Student: How can a small helical binder cover an oily patch on a viral terminase while satisfying the polar groups around it? The target is: MNAGHPDFYRMTEEENRLYSKKNKDYAQGGNPMGNFMRVGNILSNYPGLNLKSPTVVALVYMMKQLDSALWMLSNKYEGEVENIDTRLQDVSIYAKLARILHNMEVPKVEEPLESQWILPGALDKAC

The starting binder is: MSKSQYKVFLILYMIIIKFVPDDKWADLIDKVEEIFDDNPDASLSELIKKVIELVEKYGGDYMSEENKKEFIKLLKELLKKFQ

Tutor: It must fit nonpolar surfaces together without burying unpartnered charges. Every structure and verdict here comes from computation, not measurement. Replacements are in the binder, and the residues they touch are the target's.

Student: Step one makes Y6I, L10F and D30E. Tyr6 touches Ser44 and Pro47; Leu10 meets Leu43, Ser44 and Leu51; Asp30 pairs with Lys52.

Tutor: The set is predicted to be harmful and is dropped. Those contacts survive and Phe10 adds Leu49, so the contacts leave the setback unexplained.

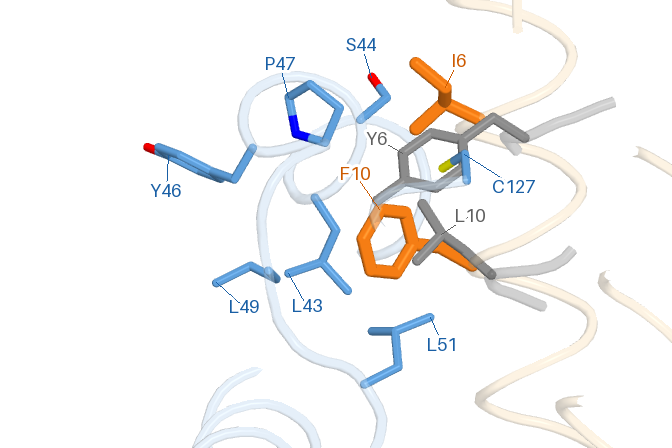
L10F and Y6I near Ser44, Pro47 and Leu51, with old side chains gray, new ones orange and target residues blue. Here and below, any dashes link polar atoms that lie close in one sampled model; the description keeps to bonds found in a majority of the models.

Student: What about Y6F, D23G and W25H? Tyr6 lies against Ser44 and Pro47, Trp25 against Lys52 and Val57, and Asp23 has no steady partner.

Tutor: This comes out ahead in the prediction and becomes the working design. Phe6 keeps both contacts, suggesting the hydroxyl is unnecessary. His25 only grazes the target, while binder Ile17 gains Val57 and Val60, and binder Ile29 reaches Lys52. No single replacement can claim the credit.

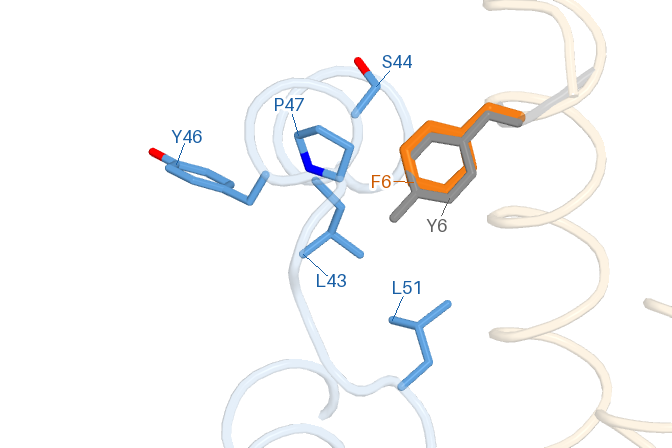
Y6F beside Ser44 and Pro47.

Student: Next come K3R, K7Y and I17L. Lys3 lacks steady contacts, Lys7 now touches Ser44, and Ile17 meets Val57, Val60 and Tyr61.

Tutor: We expect a stronger binder, and all three join the working design. Arg3 hydrogen-bonds to Ser44 and Asn45. Tyr7 bonds to Met37's backbone and covers Gly40 and Asn41, while Leu17 retains Val57 and Tyr61. The new hydrogen bonds plausibly anchor the binder's first helix.

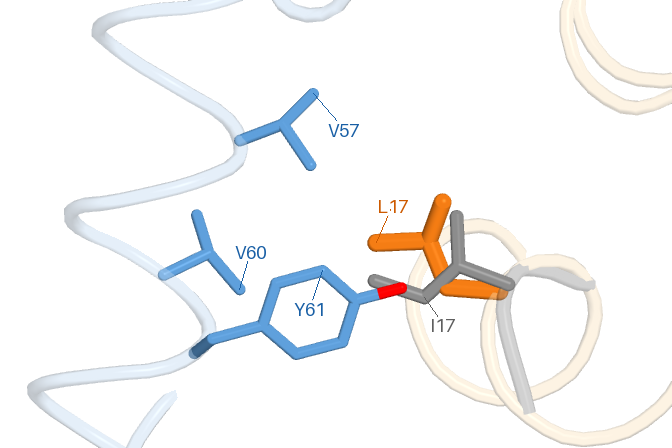
I17L near Val57, Val60 and Tyr61.

Student: And F6V, M14Y and N67E? Phe6 covers Ser44, Tyr46 and Pro47; Met14 sits among Phe36, Val39, Val60 and Lys64; Asn67 has no regular contact.

Tutor: They are predicted to be very harmful, leaving no reliable model of the complex. Perhaps a rigid tyrosine crowds the space flexible methionine fills, or valine is too short for Pro47.

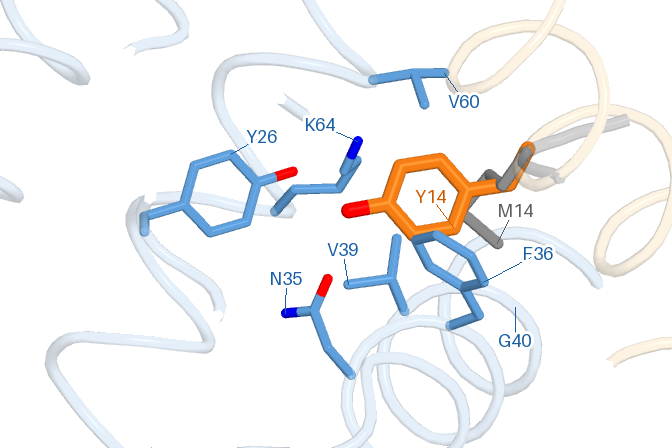
M14Y, overlaid on the earlier pose, near Phe36, Val39, Val60 and Lys64.

Student: Suppose we make I11V, M14Q and L78F. Ile11 touches Phe36 and Met37, Met14 occupies its hollow beside Phe36, and Leu78 touches Met33.

Tutor: That is predicted to be harmless but no gain, so the working design stays. Val11 keeps its partners, Gln14 loses Val60 and Lys64 but bonds to Phe36's backbone, and Phe78 adds Met37. Gains may offset losses.

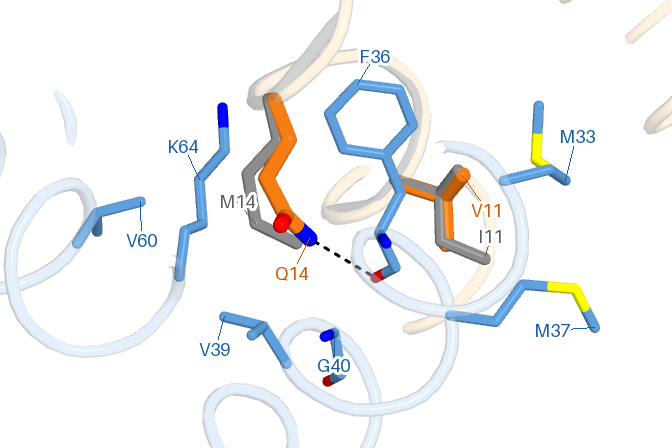
M14Q and I11V near Phe36, Met37 and Val39.

Student: What if I11V and M14Q, at those same contacts with Phe36, come with V20A? Val20 is a loop residue without a steady partner.

Tutor: This falls far behind in the prediction, with no trustworthy binding position. Either Phe78 compensates in the previous step, or Val20 supports the binder's own fold.

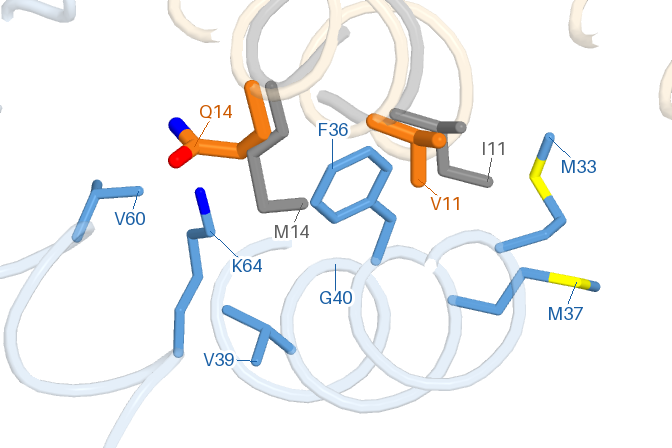
M14Q and I11V, overlaid on the earlier pose, near Phe36 and Met37.

Student: Then M14I, P21H and G23K? Of the old residues, only Met14 holds the target, around Phe36 and Val60.

Tutor: The prediction is level, so none is kept. Ile14 trades Val60 for Leu43, His21 stays clear, and Lys23 brushes Tyr9. Another aliphatic side chain apparently suits this hollow.

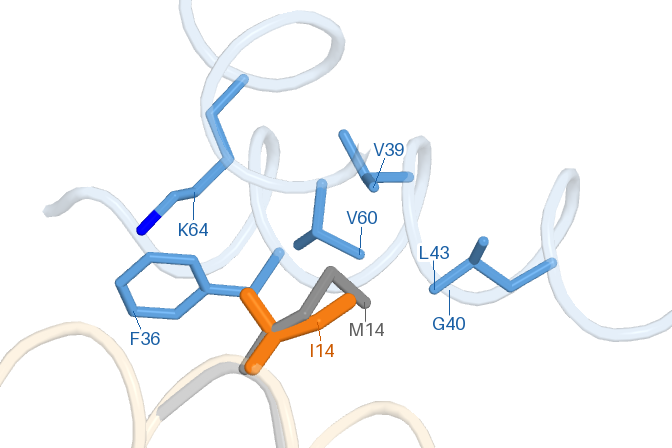
M14I among Phe36, Val39, Leu43 and Lys64.

Student: How about L10E, D22P and D30S? Leu10 nestles against Leu43, Ser44 and Leu51, Asp22 lacks a partner, and Asp30 pairs with Lys52.

Tutor: A much weaker binder is expected, and no dependable pose emerges. Burying a carboxylate between leucines is the likeliest cost, though the other replacements may contribute.

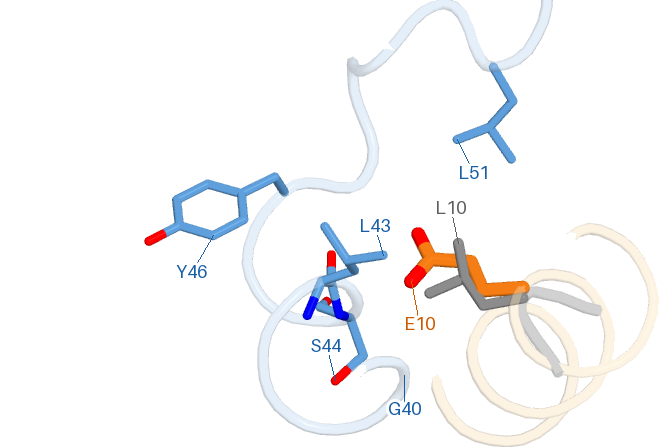
L10E, overlaid on the earlier pose, near Leu43 and Leu51.

Student: Consider K18E, E77M and K81E. Lys18 touches Pro32 and Phe36, Glu77 bonds to Asn31 and touches Met33, and Lys81 rests on Met37.

Tutor: These are predicted to be harmless, and the working design stands. The binder shifts, Glu18 forms a salt bridge with Lys64, Met77 barely reaches Asn31, and Glu81 keeps Met37. The bridge may balance the lost hydrogen bond.

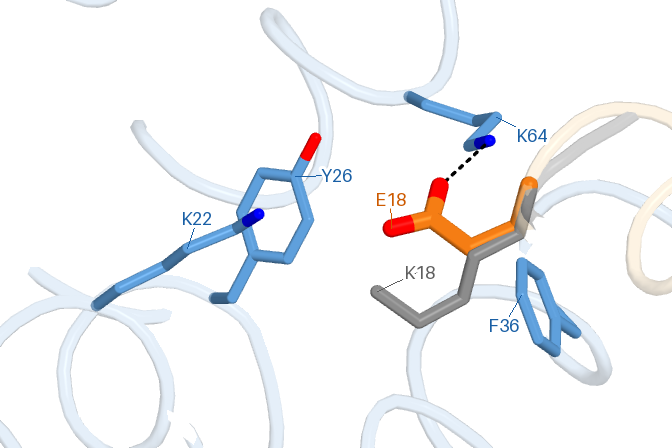
K18E near Phe36 and Lys64.

Student: What of R3Q, Y7A and L78F? Arg3 bonds to Ser44 and Asn45, Tyr7 spans Met37, Gly40 and Asn41, and Leu78 touches Met33.

Tutor: The prediction puts this far behind. Gln3 keeps the side-chain bonds but loses Ser44's backbone, Ala7 hardly reaches the target, and Phe78 stays on Met33. Losing tyrosine's ring and hydrogen bond probably matters most.

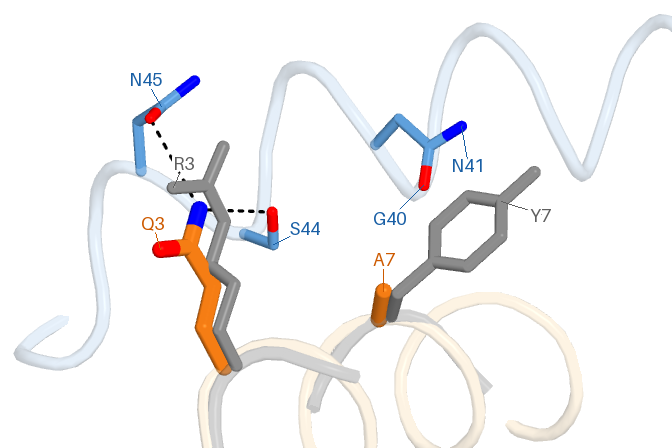
R3Q and Y7A near Gly40, Asn41, Ser44 and Asn45.

Student: And Y13A, I15L and E77M? Tyr13 bonds to Leu51's backbone and packs against Leu51 and Val60. Ile15 touches Phe36, and Glu77 meets Asn31 and Met33.

Tutor: Together they are predicted to be very harmful. The binder moves, Ala13 scarcely touches Leu51, Leu15 adds Met33, and Met77 meets Pro32. Since an earlier step tolerates E77M, the missing tyrosine is the main suspect.

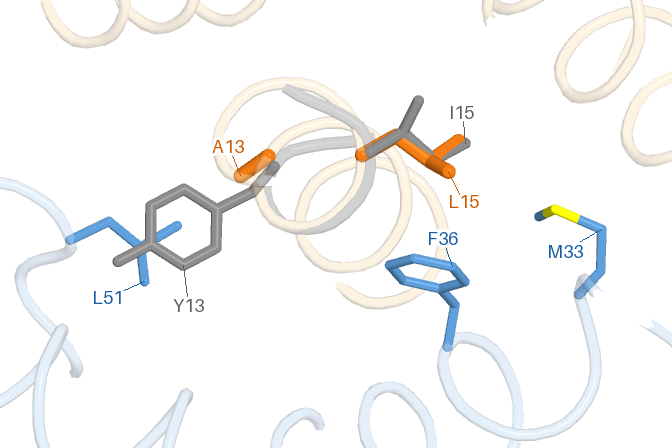
Y13A and I15L near Met33, Phe36 and Leu51.

Student: Take R3L, F6Y and L78F. Arg3 holds Ser44 and Asn45; Phe6 covers Ser44, Tyr46 and Pro47; Leu78 meets Met33.

Tutor: This is expected to be a weaker binder. Leu3 cannot form arginine's hydrogen bonds, a likely cause. Tyr6 also loses Tyr46, while Phe78 keeps Met33.

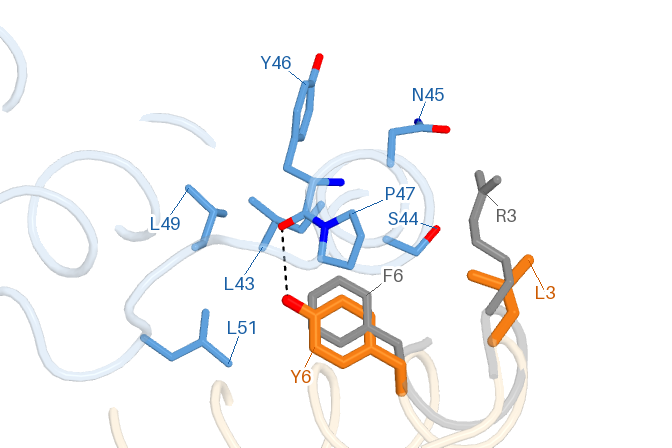
F6Y and R3L near Ser44, Asn45 and Pro47.

Student: What about K18R, D22K and D30Q? Lys18 touches Pro32 and Phe36, Asp22 has no steady contact, and Asp30 bridges to Lys52.

Tutor: They come out even in the prediction and are not adopted. Arg18 keeps both partners, Lys22 finds none, and Gln30 hydrogen-bonds to Lys52, suggesting a neutral partner can serve there.

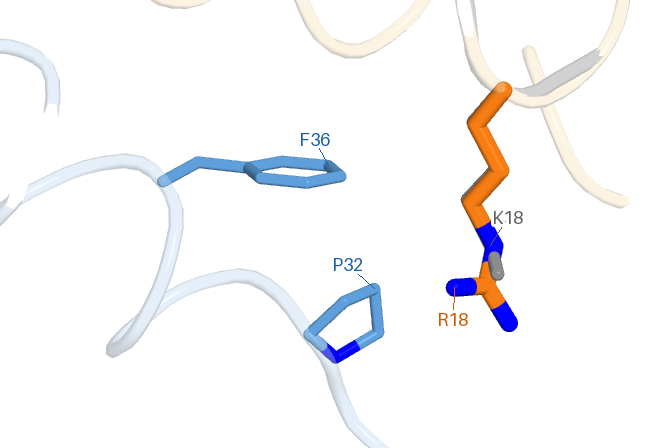
K18R beside Pro32 and Phe36.

Student: Now F6Y, L10F and P21S? Phe6 and Leu10 line the stretch from Leu43 to Leu51, while Pro21 has no lasting contact.

Tutor: Expect a far weaker binder. The pose shifts: Phe10 adds Gly40 and Pro47, Tyr6 keeps only Pro47, and binder Tyr7 loses its bond to Met37. The larger ring at position 10 may displace the helix, which could also explain step one.

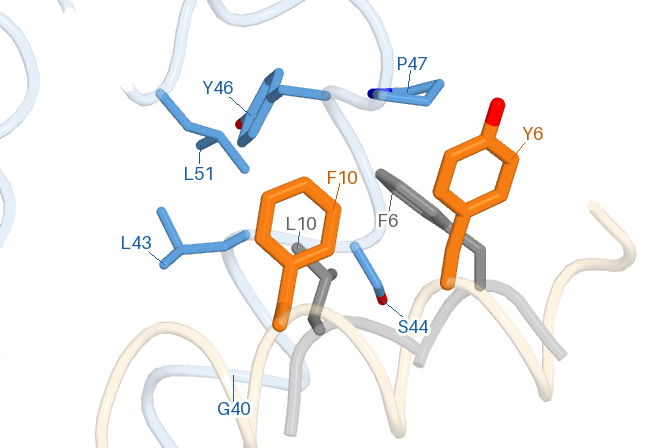
L10F and F6Y near Gly40, Leu43, Pro47 and Leu51.

Student: And F9W, D30L and E77D? Phe9 touches Leu51, Asp30 pairs with Lys52, and Glu77 meets Asn31 and Met33.

Tutor: The set comes out behind in the prediction. Trp9 keeps Leu51, and Leu30 merely rests on Lys52, which pairs with binder Glu33 instead. The shorter Asp77 barely reaches its partners. Lost polar contacts may contribute, but no cause is isolated.

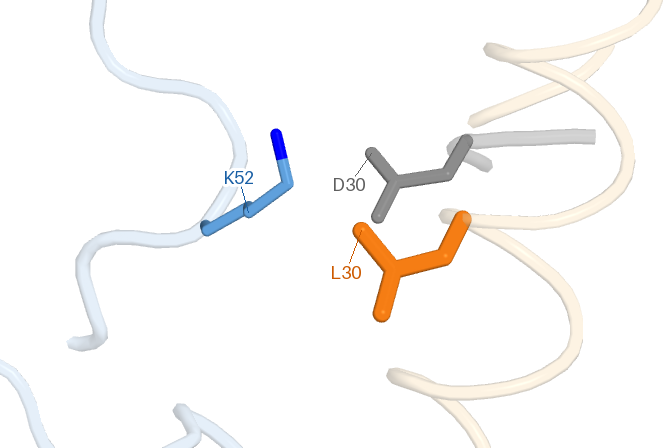
D30L beside Lys52.

Student: What about Y13L, D22R and H25K? Tyr13 holds Leu51 and Val60, Asp22 lacks a partner, and His25 grazes Tyr61.

Tutor: They are predicted to be harmful, although Arg22 pairs with target Glu13 and Lys25 bonds to Tyr61. Leu13 still touches Leu51 but loses Val60 and the backbone bond, again suggesting that tyrosine matters.

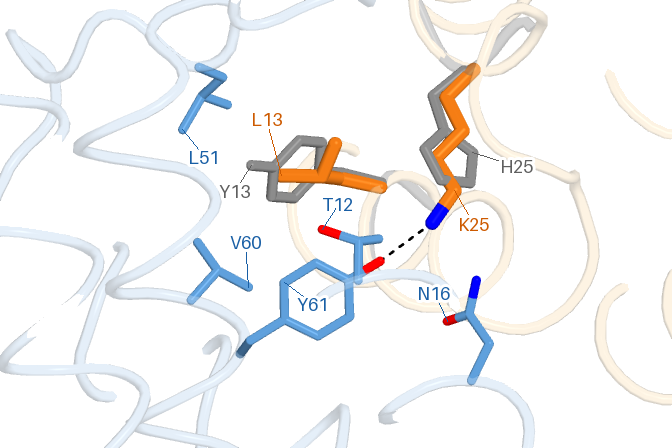
Y13L and H25K near Leu51, Val60 and Tyr61.

Student: Which design is best overall?

Tutor: The working design from step three, carrying K3R, Y6F, K7Y, I17L, D23G and W25H. It comes out far ahead of the start in the prediction, with a confidently modelled interface: MSRSQFYVFLILYMIILKFVPDGKHADLIDKVEEIFDDNPDASLSELIKKVIELVEKYGGDYMSEENKKEFIKLLKELLKKFQ

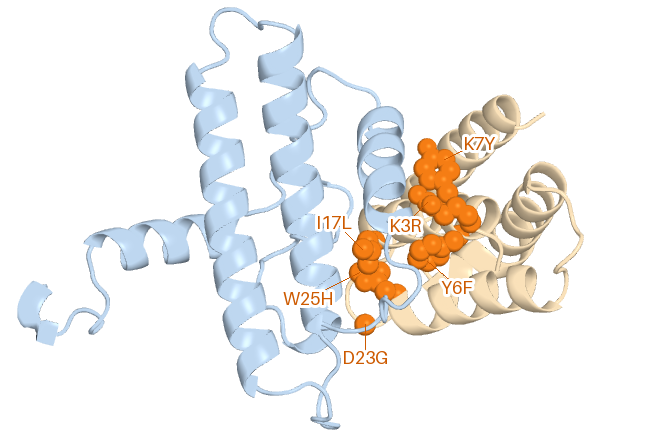
The final complex, with the target pale blue, the binder pale orange and replaced side chains as orange spheres.

Student: So what does this target want?

Tutor: The predictions favor a first helix with a nonpolar face: binder Phe6 on Pro47, Leu10 between Leu43 and Leu51, methionine or isoleucine at 14 beside Phe36, and Leu17 against Val57 and Tyr61. Around it, they favor binder Arg3 bonding to Ser44 and Asn45, Tyr7 and Tyr13 reaching the target's backbone, and aspartate or glutamine at 30 for Lys52. Binder positions 18 and 81 seem to tolerate either charge. Since replacements come in groups, the warnings are inferences: avoid charge or extra bulk at 10, tyrosine at 14, a nonpolar residue at 3, and shrinking either anchoring tyrosine.